# Nanobody edits against Tai4

The target was Tai4, a type VI secretion system amidase immunity protein from Enterobacterales.

Target sequence: MKIRLLILMLLITSQSWGRQQTPREQAKQMAEAACLFQYEVINSRFTLGFPEEKAIQTSTIILTNYLEKNKKIAGDKFLSSIQRNIISQLRELEVNKEAVQQLKSPPLDFKDKFLSSCNGMKTEQLEAMHVFD

Starting nanobody: EVQLVESGGGLVQPGGSLTLSCAASGSTIKDDLVAWYRQAPGKKRELVAGIFPDDDTFYADSVKGRFTISRDNAKNSVYLQMNSLRAEDTAVYYCAVSDLRYIDFAHWGQGTLVTVSS

Structure prediction before any mutation:
Amino acid sequence: MKIRLLILMLLITSQSWGRQQTPREQAKQMAEAACLFQYEVINSRFTLGFPEEKAIQTSTIILTNYLEKNKKIAGDKFLSSIQRNIISQLRELEVNKEAVQQLKSPPLDFKDKFLSSCNGMKTEQLEAMHVFD
Amino acid sequence: EVQLVESGGGLVQPGGSLTLSCAASGSTIKDDLVAWYRQAPGKKRELVAGIFPDDDTFYADSVKGRFTISRDNAKNSVYLQMNSLRAEDTAVYYCAVSDLRYIDFAHWGQGTLVTVSS
Repeated sequence: MKIRLLILMLLITSQSWGRQQTPREQAKQMAEAACLFQYEVINSRFTLGFPEEKAIQTSTIILTNYLEKNKKIAGDKFLSSIQRNIISQLRELEVNKEAVQQLKSPPLDFKDKFLSSCNGMKTEQLEAMHVFD
Repeated sequence: EVQLVESGGGLVQPGGSLTLSCAASGSTIKDDLVAWYRQAPGKKRELVAGIFPDDDTFYADSVKGRFTISRDNAKNSVYLQMNSLRAEDTAVYYCAVSDLRYIDFAHWGQGTLVTVSS
């Protein structure tokens, strides 16, 4: 099973001083990080026009800064896993001419809508992996 | 708050060269991602080149080998050397800055016009 993600979430919360977080709070925090990374890669690649490797590189820097600012620790395998998942998605998106064209000039509320939907879905996914073993 | 001023645009013949400058004030940009974009009449704004804080660079395919982006942190400035200019390079050129907390170019200059024409 996906014990590695559970261990990562526990390691992140063990670095916190003060109030301990619930499993759903842990899932929300990990979802926020993964969704931020996914949004930034899509925005860099398609809206800002960066080459694929630079979009991933820049978004990894932003994710790392986000995790450091929020006193969260993520291992290299967590970062590699979310990078690998997004690469496959980017390549599928790039062959969809209509989606690419829309992402070049997204609606003003695209960021907020994407992050809200992504956070909800990923929180449920992460919570389900941890749930009630 | 950072403010950006582009300069160095003008009229040039095909095959000619220009150097564009982007001078920043109000904040230093040495730790920022800086990019040049251009917008030709009737077209969407497009990436031309970018430079990271560690001086790693990247270019649009249409300008590779002809354009060079560089940074002078002592002058708080970024430059675009444009060589072998073509008519299709005619556009308003903008510099933009992101501090890498978010890939969000919130700060743009006013633009400088480059016209490549006989």

Every structure and binding verdict here was predicted by modeling, and none was measured.

## p.Leu33Gly, p.Phe58Leu and p.Arg101Tyr

We begin with an edit in each binding loop. In CDR1, Leu33 rested on target Phe50; in CDR2, Phe58 covered target Phe50, Pro51 and Lys54; and in CDR3, Arg101 grazed target Ile62.

Predicted affinity fell sharply. No reliable pose emerged, perhaps because two side chains around Phe50 shrank at once.

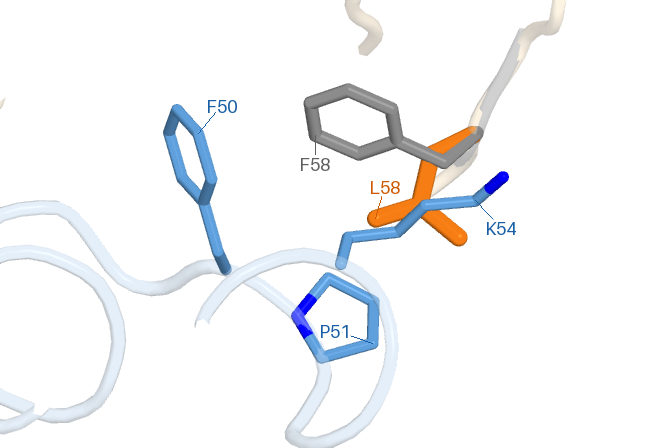
Here p.Phe58Leu is laid onto the earlier pose, old side chain gray and new orange, with target Phe50, Pro51 and Lys54 blue. Here and below, any dashes link polar atoms that lie close in one sampled model; the text follows the consensus of the predictions, so the two can differ.

## p.Leu100Asn and p.Ile103Gln

This mutant put two amides into CDR3. Leu100 had skimmed target Thr58, Ile61, Ile62 and Asn65. Ile103 had contacted target Glu40, Leu48, Thr58, Ser59 and Ile62, its backbone hydrogen-bonding to Asn43.

The calculation strongly favored the pair, which became the incumbent. Gln103 kept Asn43 and Ile62 and hydrogen-bonded to Glu40, Asn100 made no lasting contact, and binder Tyr102 settled onto target Thr58 and Ile61. A polar partner for Glu40 may have helped, though neither edit was tested alone.

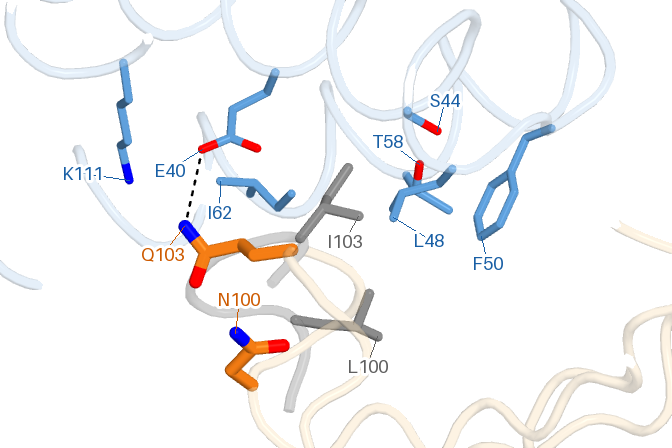
Edits p.Ile103Gln and p.Leu100Asn appear with target Glu40, Leu48, Thr58 and Ile62.

## p.Ser98Tyr, p.Asn100Leu and p.Arg101His

Staying in CDR3, Ser98 and Asn100 had lacked steady partners, while Arg101 brushed target Ile62 and Asn65.

Predicted affinity rose, and all three edits were carried forward. Tyr98 hydrogen-bonded to target Glu40 and lay against Leu48, Thr58 and Ile62. Leu100 met target Ile61 and Ile62, its backbone bonding to Asn65, where His101 also rested. The pose shifted: binder Tyr102 left Thr58 and Ile61, Gln103 released Asn43, and Asp104 formed a salt bridge with target Lys111. Better burial of nonpolar helix surface plausibly contributed.

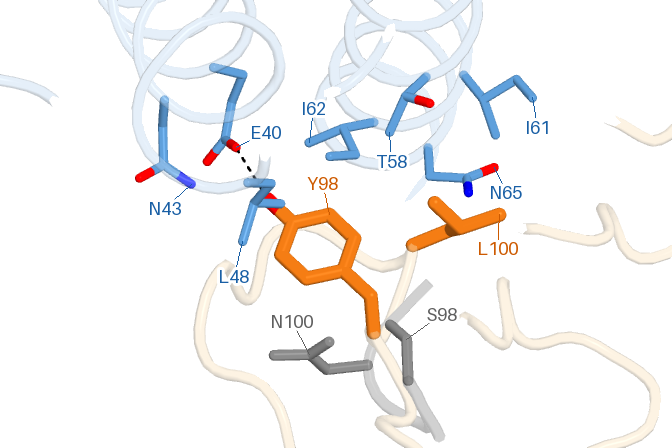
Target Glu40, Leu48, Ile61, Ile62 and Asn65 frame p.Ser98Tyr and p.Asn100Leu.

## p.Tyr98Arg and p.His101Arg

Now arginine replaced both Tyr98, which touched target Glu40, Leu48, Thr58 and Ile62, and His101, which leaned on target Asn65.

Predicted affinity was essentially unchanged, so the incumbent stayed. Arg98 made a salt bridge with Glu40, and Arg101 scarcely reached Asn65. The charge pair may have offset the lost packing.

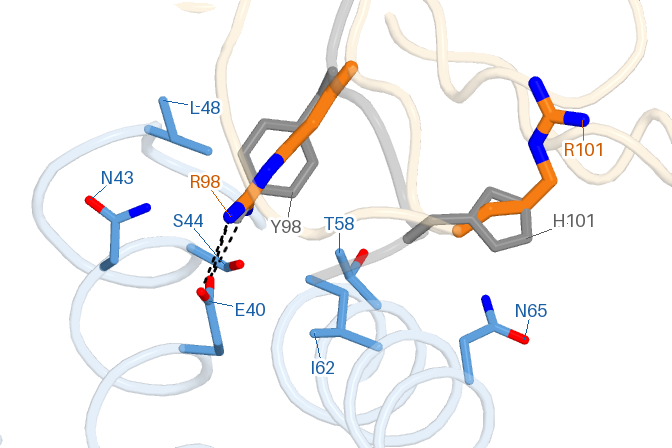
Edits p.Tyr98Arg and p.His101Arg appear with target Glu40, Leu48 and Asn65.

## p.Phe58Glu and p.His101Thr

Here an acid replaced the binder's ring over target Phe50, Pro51 and Lys54, and threonine replaced the histidine against target Asn65.

The result was a large predicted loss, without a dependable pose. Even with a lysine nearby, a carboxylate probably suited this greasy patch poorly.

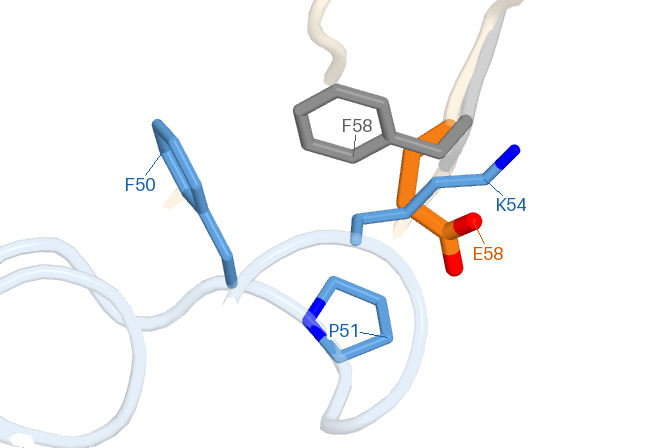
Edit p.Phe58Glu is laid onto the earlier pose beside target Phe50, Pro51 and Lys54.

## p.Phe52Gln and p.Tyr102Gln

Two aromatics became glutamine. Phe52, in CDR2, had spanned target Lys54, Gln57, Thr58 and Ile61; Tyr102 had packed against and hydrogen-bonded to target Lys69.

This mutant was strongly disfavored by the calculation. Gln52 only grazed Lys54 and Gln57, Gln102 held nothing steadily, and binder Tyr98 and Leu100 lost their hydrogen bonds. The rings may have braced neighboring contacts.

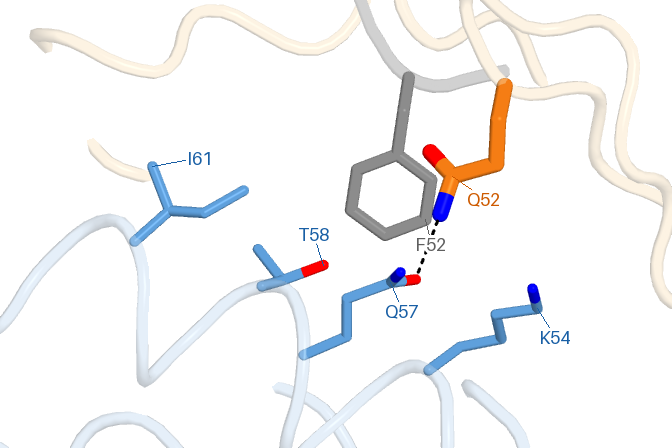
Target Lys54, Gln57, Thr58 and Ile61 accompany p.Phe52Gln.

## p.Asp56Asn, p.Tyr98Trp and p.Tyr102Arg

Consider the polar links. Asp56, in CDR2, had paired with target Lys54 and hydrogen-bonded to Gln57, while Tyr98 and Tyr102 bonded to target Glu40 and Lys69, respectively.

Predicted affinity dropped steeply, and the pose was unresolved. Neutralizing a salt bridge, enlarging a ring or placing arginine near lysine could each have hurt.

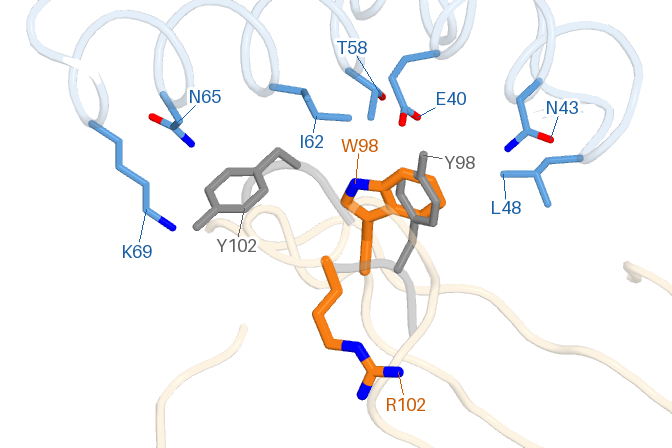
Edits p.Tyr98Trp and p.Tyr102Arg appear with target Glu40, Leu48, Ile62 and Lys69.

## p.Asp56Phe and p.Phe58Met

Both edits lay in CDR2, where Asp56 held target Lys54 and Gln57, and Phe58 covered target Phe50, Pro51 and Lys54.

A large predicted loss followed. Phe56 touched Pro51 and Lys54, and Met58 kept Phe50 and Pro51. But the nanobody shifted: framework Tyr37 lost its hydrogen bond to the target's Leu48 backbone, and framework Leu47 left Phe50. The new packing apparently could not compensate.

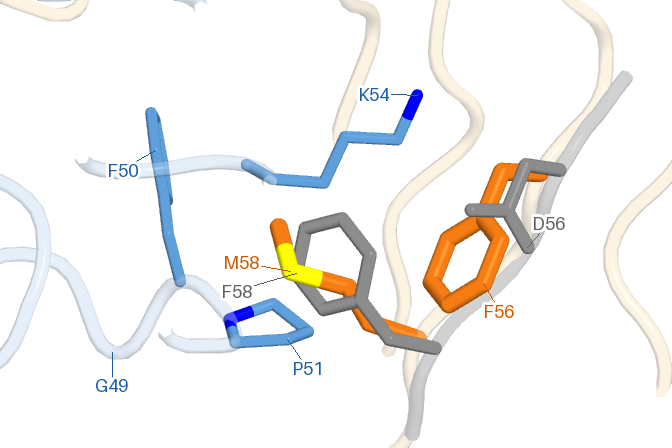
Edits p.Phe58Met and p.Asp56Phe appear by target Phe50, Pro51 and Lys54, with the old binder laid onto the new pose.

## p.Phe52Met and p.Phe58Pro

This mutant exchanged both CDR2 rings, one lying along the target helix from Lys54 to Ile61, the other over target Phe50, Pro51 and Lys54.

The calculation heavily disfavored it and gave no trustworthy pose. Losing flat surfaces probably mattered, and proline may also have distorted the backbone.

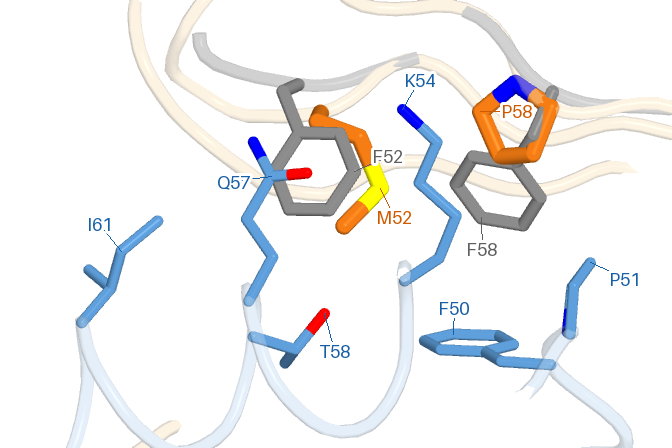
Target Phe50, Pro51, Lys54 and Ile61 frame p.Phe52Met and p.Phe58Pro.

## p.Leu33Ile, p.Asp56His and p.Phe58Trp

In the incumbent, Leu33 touched target Phe50 and Thr58, Asp56 held target Lys54 and Gln57, and Phe58 covered the Phe50 patch.

Predicted affinity fell. Ile33 kept only Phe50, His56 leaned on Lys54, and Trp58 covered target Gly49, Phe50 and Pro51, bonding to the Gly49 backbone. The pose moved, costing contacts from binder Tyr37 and Leu47, which possibly outweighed the new bond.

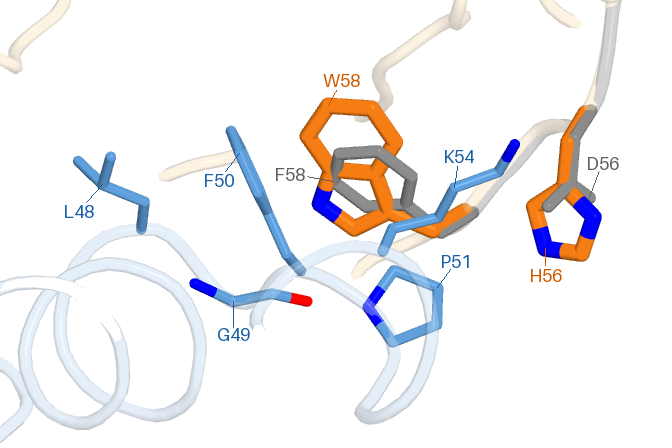
Edits p.Phe58Trp and p.Asp56His appear by target Gly49, Phe50 and Lys54, with the old binder laid onto the new pose.

## p.Leu33Ile and p.Leu100His

Next came two binder leucines: Leu33, against target Phe50 and Thr58, and Leu100, against target Ile61 and Ile62 with a backbone bond to Asn65.

The predicted loss was large. Ile33 lost Thr58, His100 merely brushed Thr58 and Ile61, and a shift again broke the framework contacts. Both Ile33 mutants moved this way, hinting that side-chain branching mattered, though that edit was never isolated.

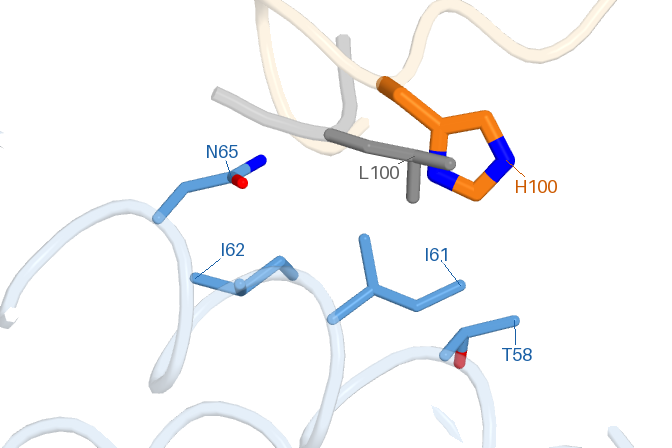
Edit p.Leu100His appears with target Thr58, Ile61, Ile62 and Asn65.

## p.Leu33Asn and p.Phe58Leu

Binder Leu33 and Phe58 had shared target Phe50; here one turned polar and the other aliphatic.

Predicted affinity plunged, leaving no credible pose. The target's ring presumably lost too much nonpolar cover.

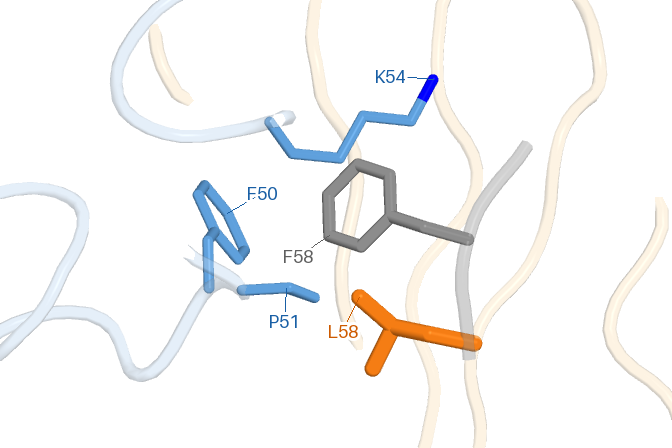
Target Phe50, Pro51 and Lys54 accompany p.Phe58Leu.

## p.Thr57Asp and p.Phe58Ile

Of these CDR2 neighbors, Thr57 had just reached target Lys54, while Phe58 lay across target Phe50, Pro51 and Lys54.

The pair was strongly disfavored by the calculation. With the pose uncertain, we can only infer that an acid near Lys54 did not make up for the missing ring.

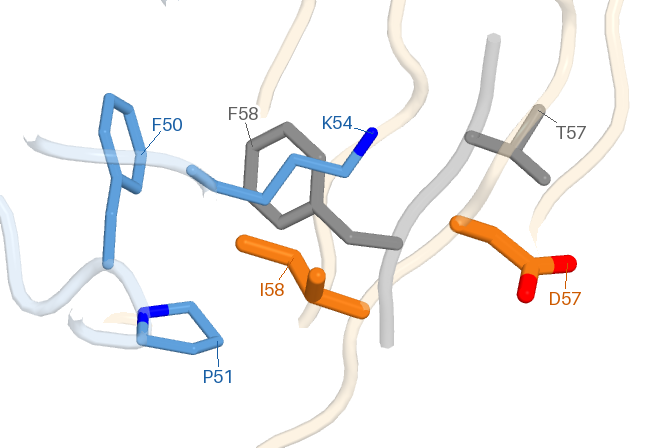
Edits p.Phe58Ile and p.Thr57Asp appear with target Phe50, Pro51 and Lys54.

## p.Tyr98Ile and p.Gln103Pro

Back in CDR3, Tyr98 had bonded to target Glu40 and touched Leu48, Thr58 and Ile62, whereas Gln103 no longer had a steady partner.

This brought a predicted gain and a new incumbent. Pro103 rested on Ile62, while Ile98 only grazed target Leu48 and Phe50. The contacts alone did not explain the gain; proline may have stiffened the loop in a useful shape.

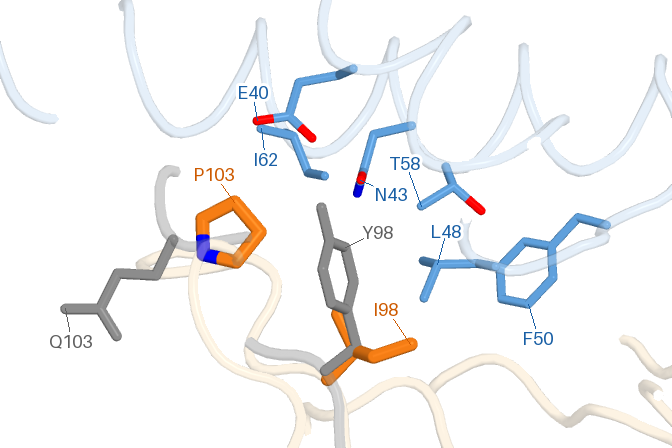
Target Glu40, Leu48, Phe50 and Ile62 frame p.Tyr98Ile and p.Gln103Pro.

## p.Phe58Leu and p.Asp104Trp

Binder Phe58 had covered the Phe50 patch. Asp104, in CDR3, had formed a salt bridge with target Lys111 while sitting near the like charge of target Glu40.

Predicted affinity fell a long way, and no pose was convincing. Any relief from repulsion was seemingly outweighed by losing the ring, the bridge or both.

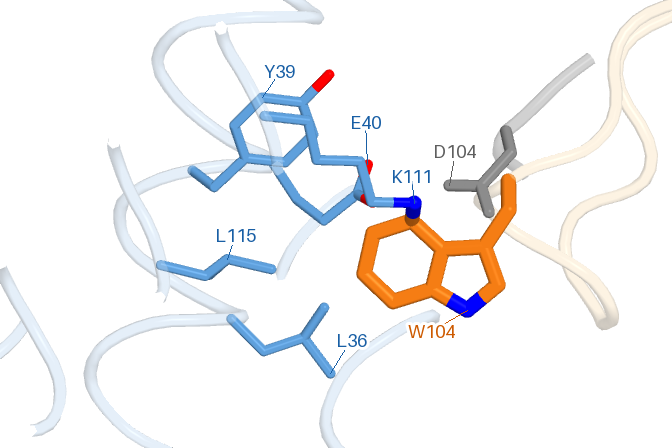
Edit p.Asp104Trp appears with target Leu36, Tyr39, Glu40, Lys111 and Leu115.

## p.Ile98Arg, p.His101Arg and p.Pro103Ile

Before these CDR3 edits, Ile98 skimmed target Leu48 and Phe50, His101 met target Asn65, and Pro103 met target Ile62.

The calculation returned a large loss. Arg98 paired with target Glu40 and bonded to Ser44, Arg101 hardly touched Asn65, and Ile103 reached target Leu36. Binder Tyr102 and Asp104 lost packing against their lysines. Since both arginines had been tolerated earlier, suspicion fell on removing proline, although the surrounding loop differed.

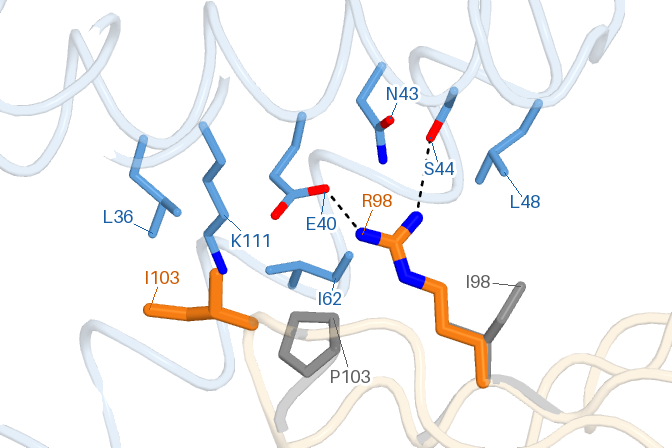
Edits p.Pro103Ile and p.Ile98Arg appear by target Leu36, Glu40, Ser44 and Ile62, with the old binder laid onto the new pose.

## p.Lys30Ser, p.Leu100Tyr and p.His101Arg

Lys30, in CDR1, had no steady partner. Leu100 had lain against target Ile61 and Ile62 and, like His101, engaged target Asn65.

Predicted affinity sank markedly. Ser30 stayed free and Tyr100 kept both isoleucines, but neither it nor Arg101 held Asn65, and binder Tyr102 left target Lys69. The larger residues may have unseated the loop.

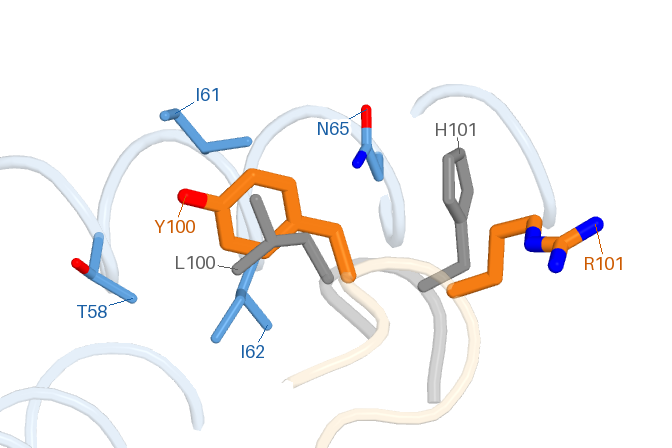
Target Thr58, Ile61, Ile62 and Asn65 frame p.Leu100Tyr and p.His101Arg.

## p.Phe52Asp, p.Phe58Trp and p.His101Leu

Binder Phe52 had spanned target Lys54, Gln57, Thr58 and Ile61, with Phe58 over the Phe50 patch and His101 against target Asn65.

The calculation disfavored this mutant. Asp52 formed a salt bridge with Lys54, Trp58 preserved the patch contacts, and Leu101 kept Asn65 while its backbone bonded to target Lys69. The likeliest cost was the lost packing at position 52.

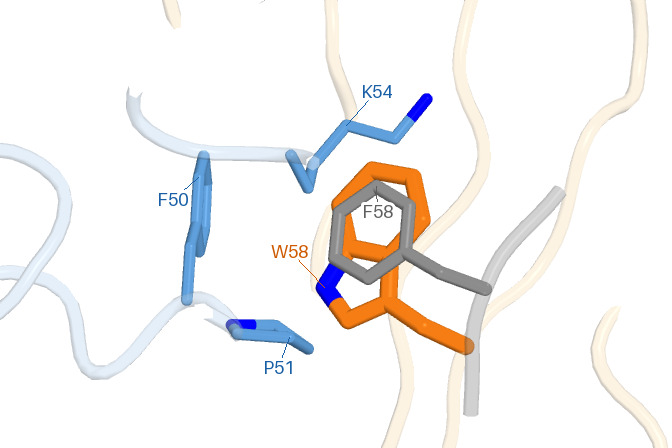
Edit p.Phe58Trp appears with target Phe50, Pro51 and Lys54.

## p.Ser98Ile, p.Arg101His and p.Ile103Pro together

The best design overall carried these three net edits, with a large predicted gain over the start.

Final nanobody: EVQLVESGGGLVQPGGSLTLSCAASGSTIKDDLVAWYRQAPGKKRELVAGIFPDDDTFYADSVKGRFTISRDNAKNSVYLQMNSLRAEDTAVYYCAVIDLHYPDFAHWGQGTLVTVSS

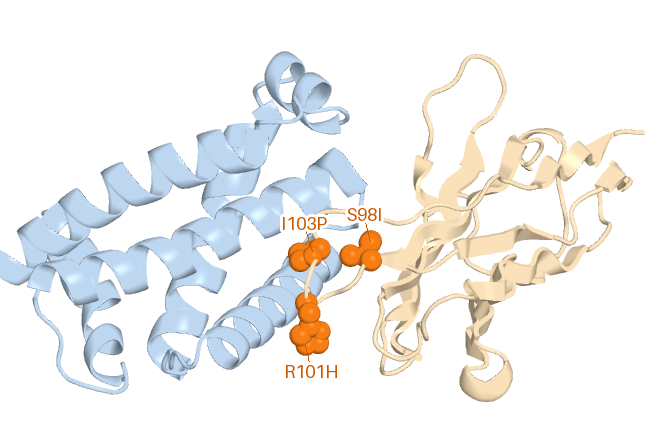
The final complex shows Tai4 in pale blue and the nanobody in pale orange, with side chains that differ from the start as orange spheres.

So what did Tai4 want? The predictions favored nonpolar cover for target Phe50 from binder Leu33, Leu47 and Phe58, with Tyr37 bonding to the target's Leu48 backbone. Every mutant replacing Phe58 lost ground, those with tryptophan least, though always alongside other edits. Along the target helix, the predictions favored a ring at binder position 52 and an acid at 56, facing Lys54.

In CDR3, they favored Leu100 against target Ile61 and Ile62, His101 against Asn65, Tyr102 against Lys69, Asp104 beside Lys111, and Ile98 combined with Pro103. They argued against stripping the CDR2 rings, dislodging the framework contacts, or expecting a new salt bridge to improve on the packing it replaced.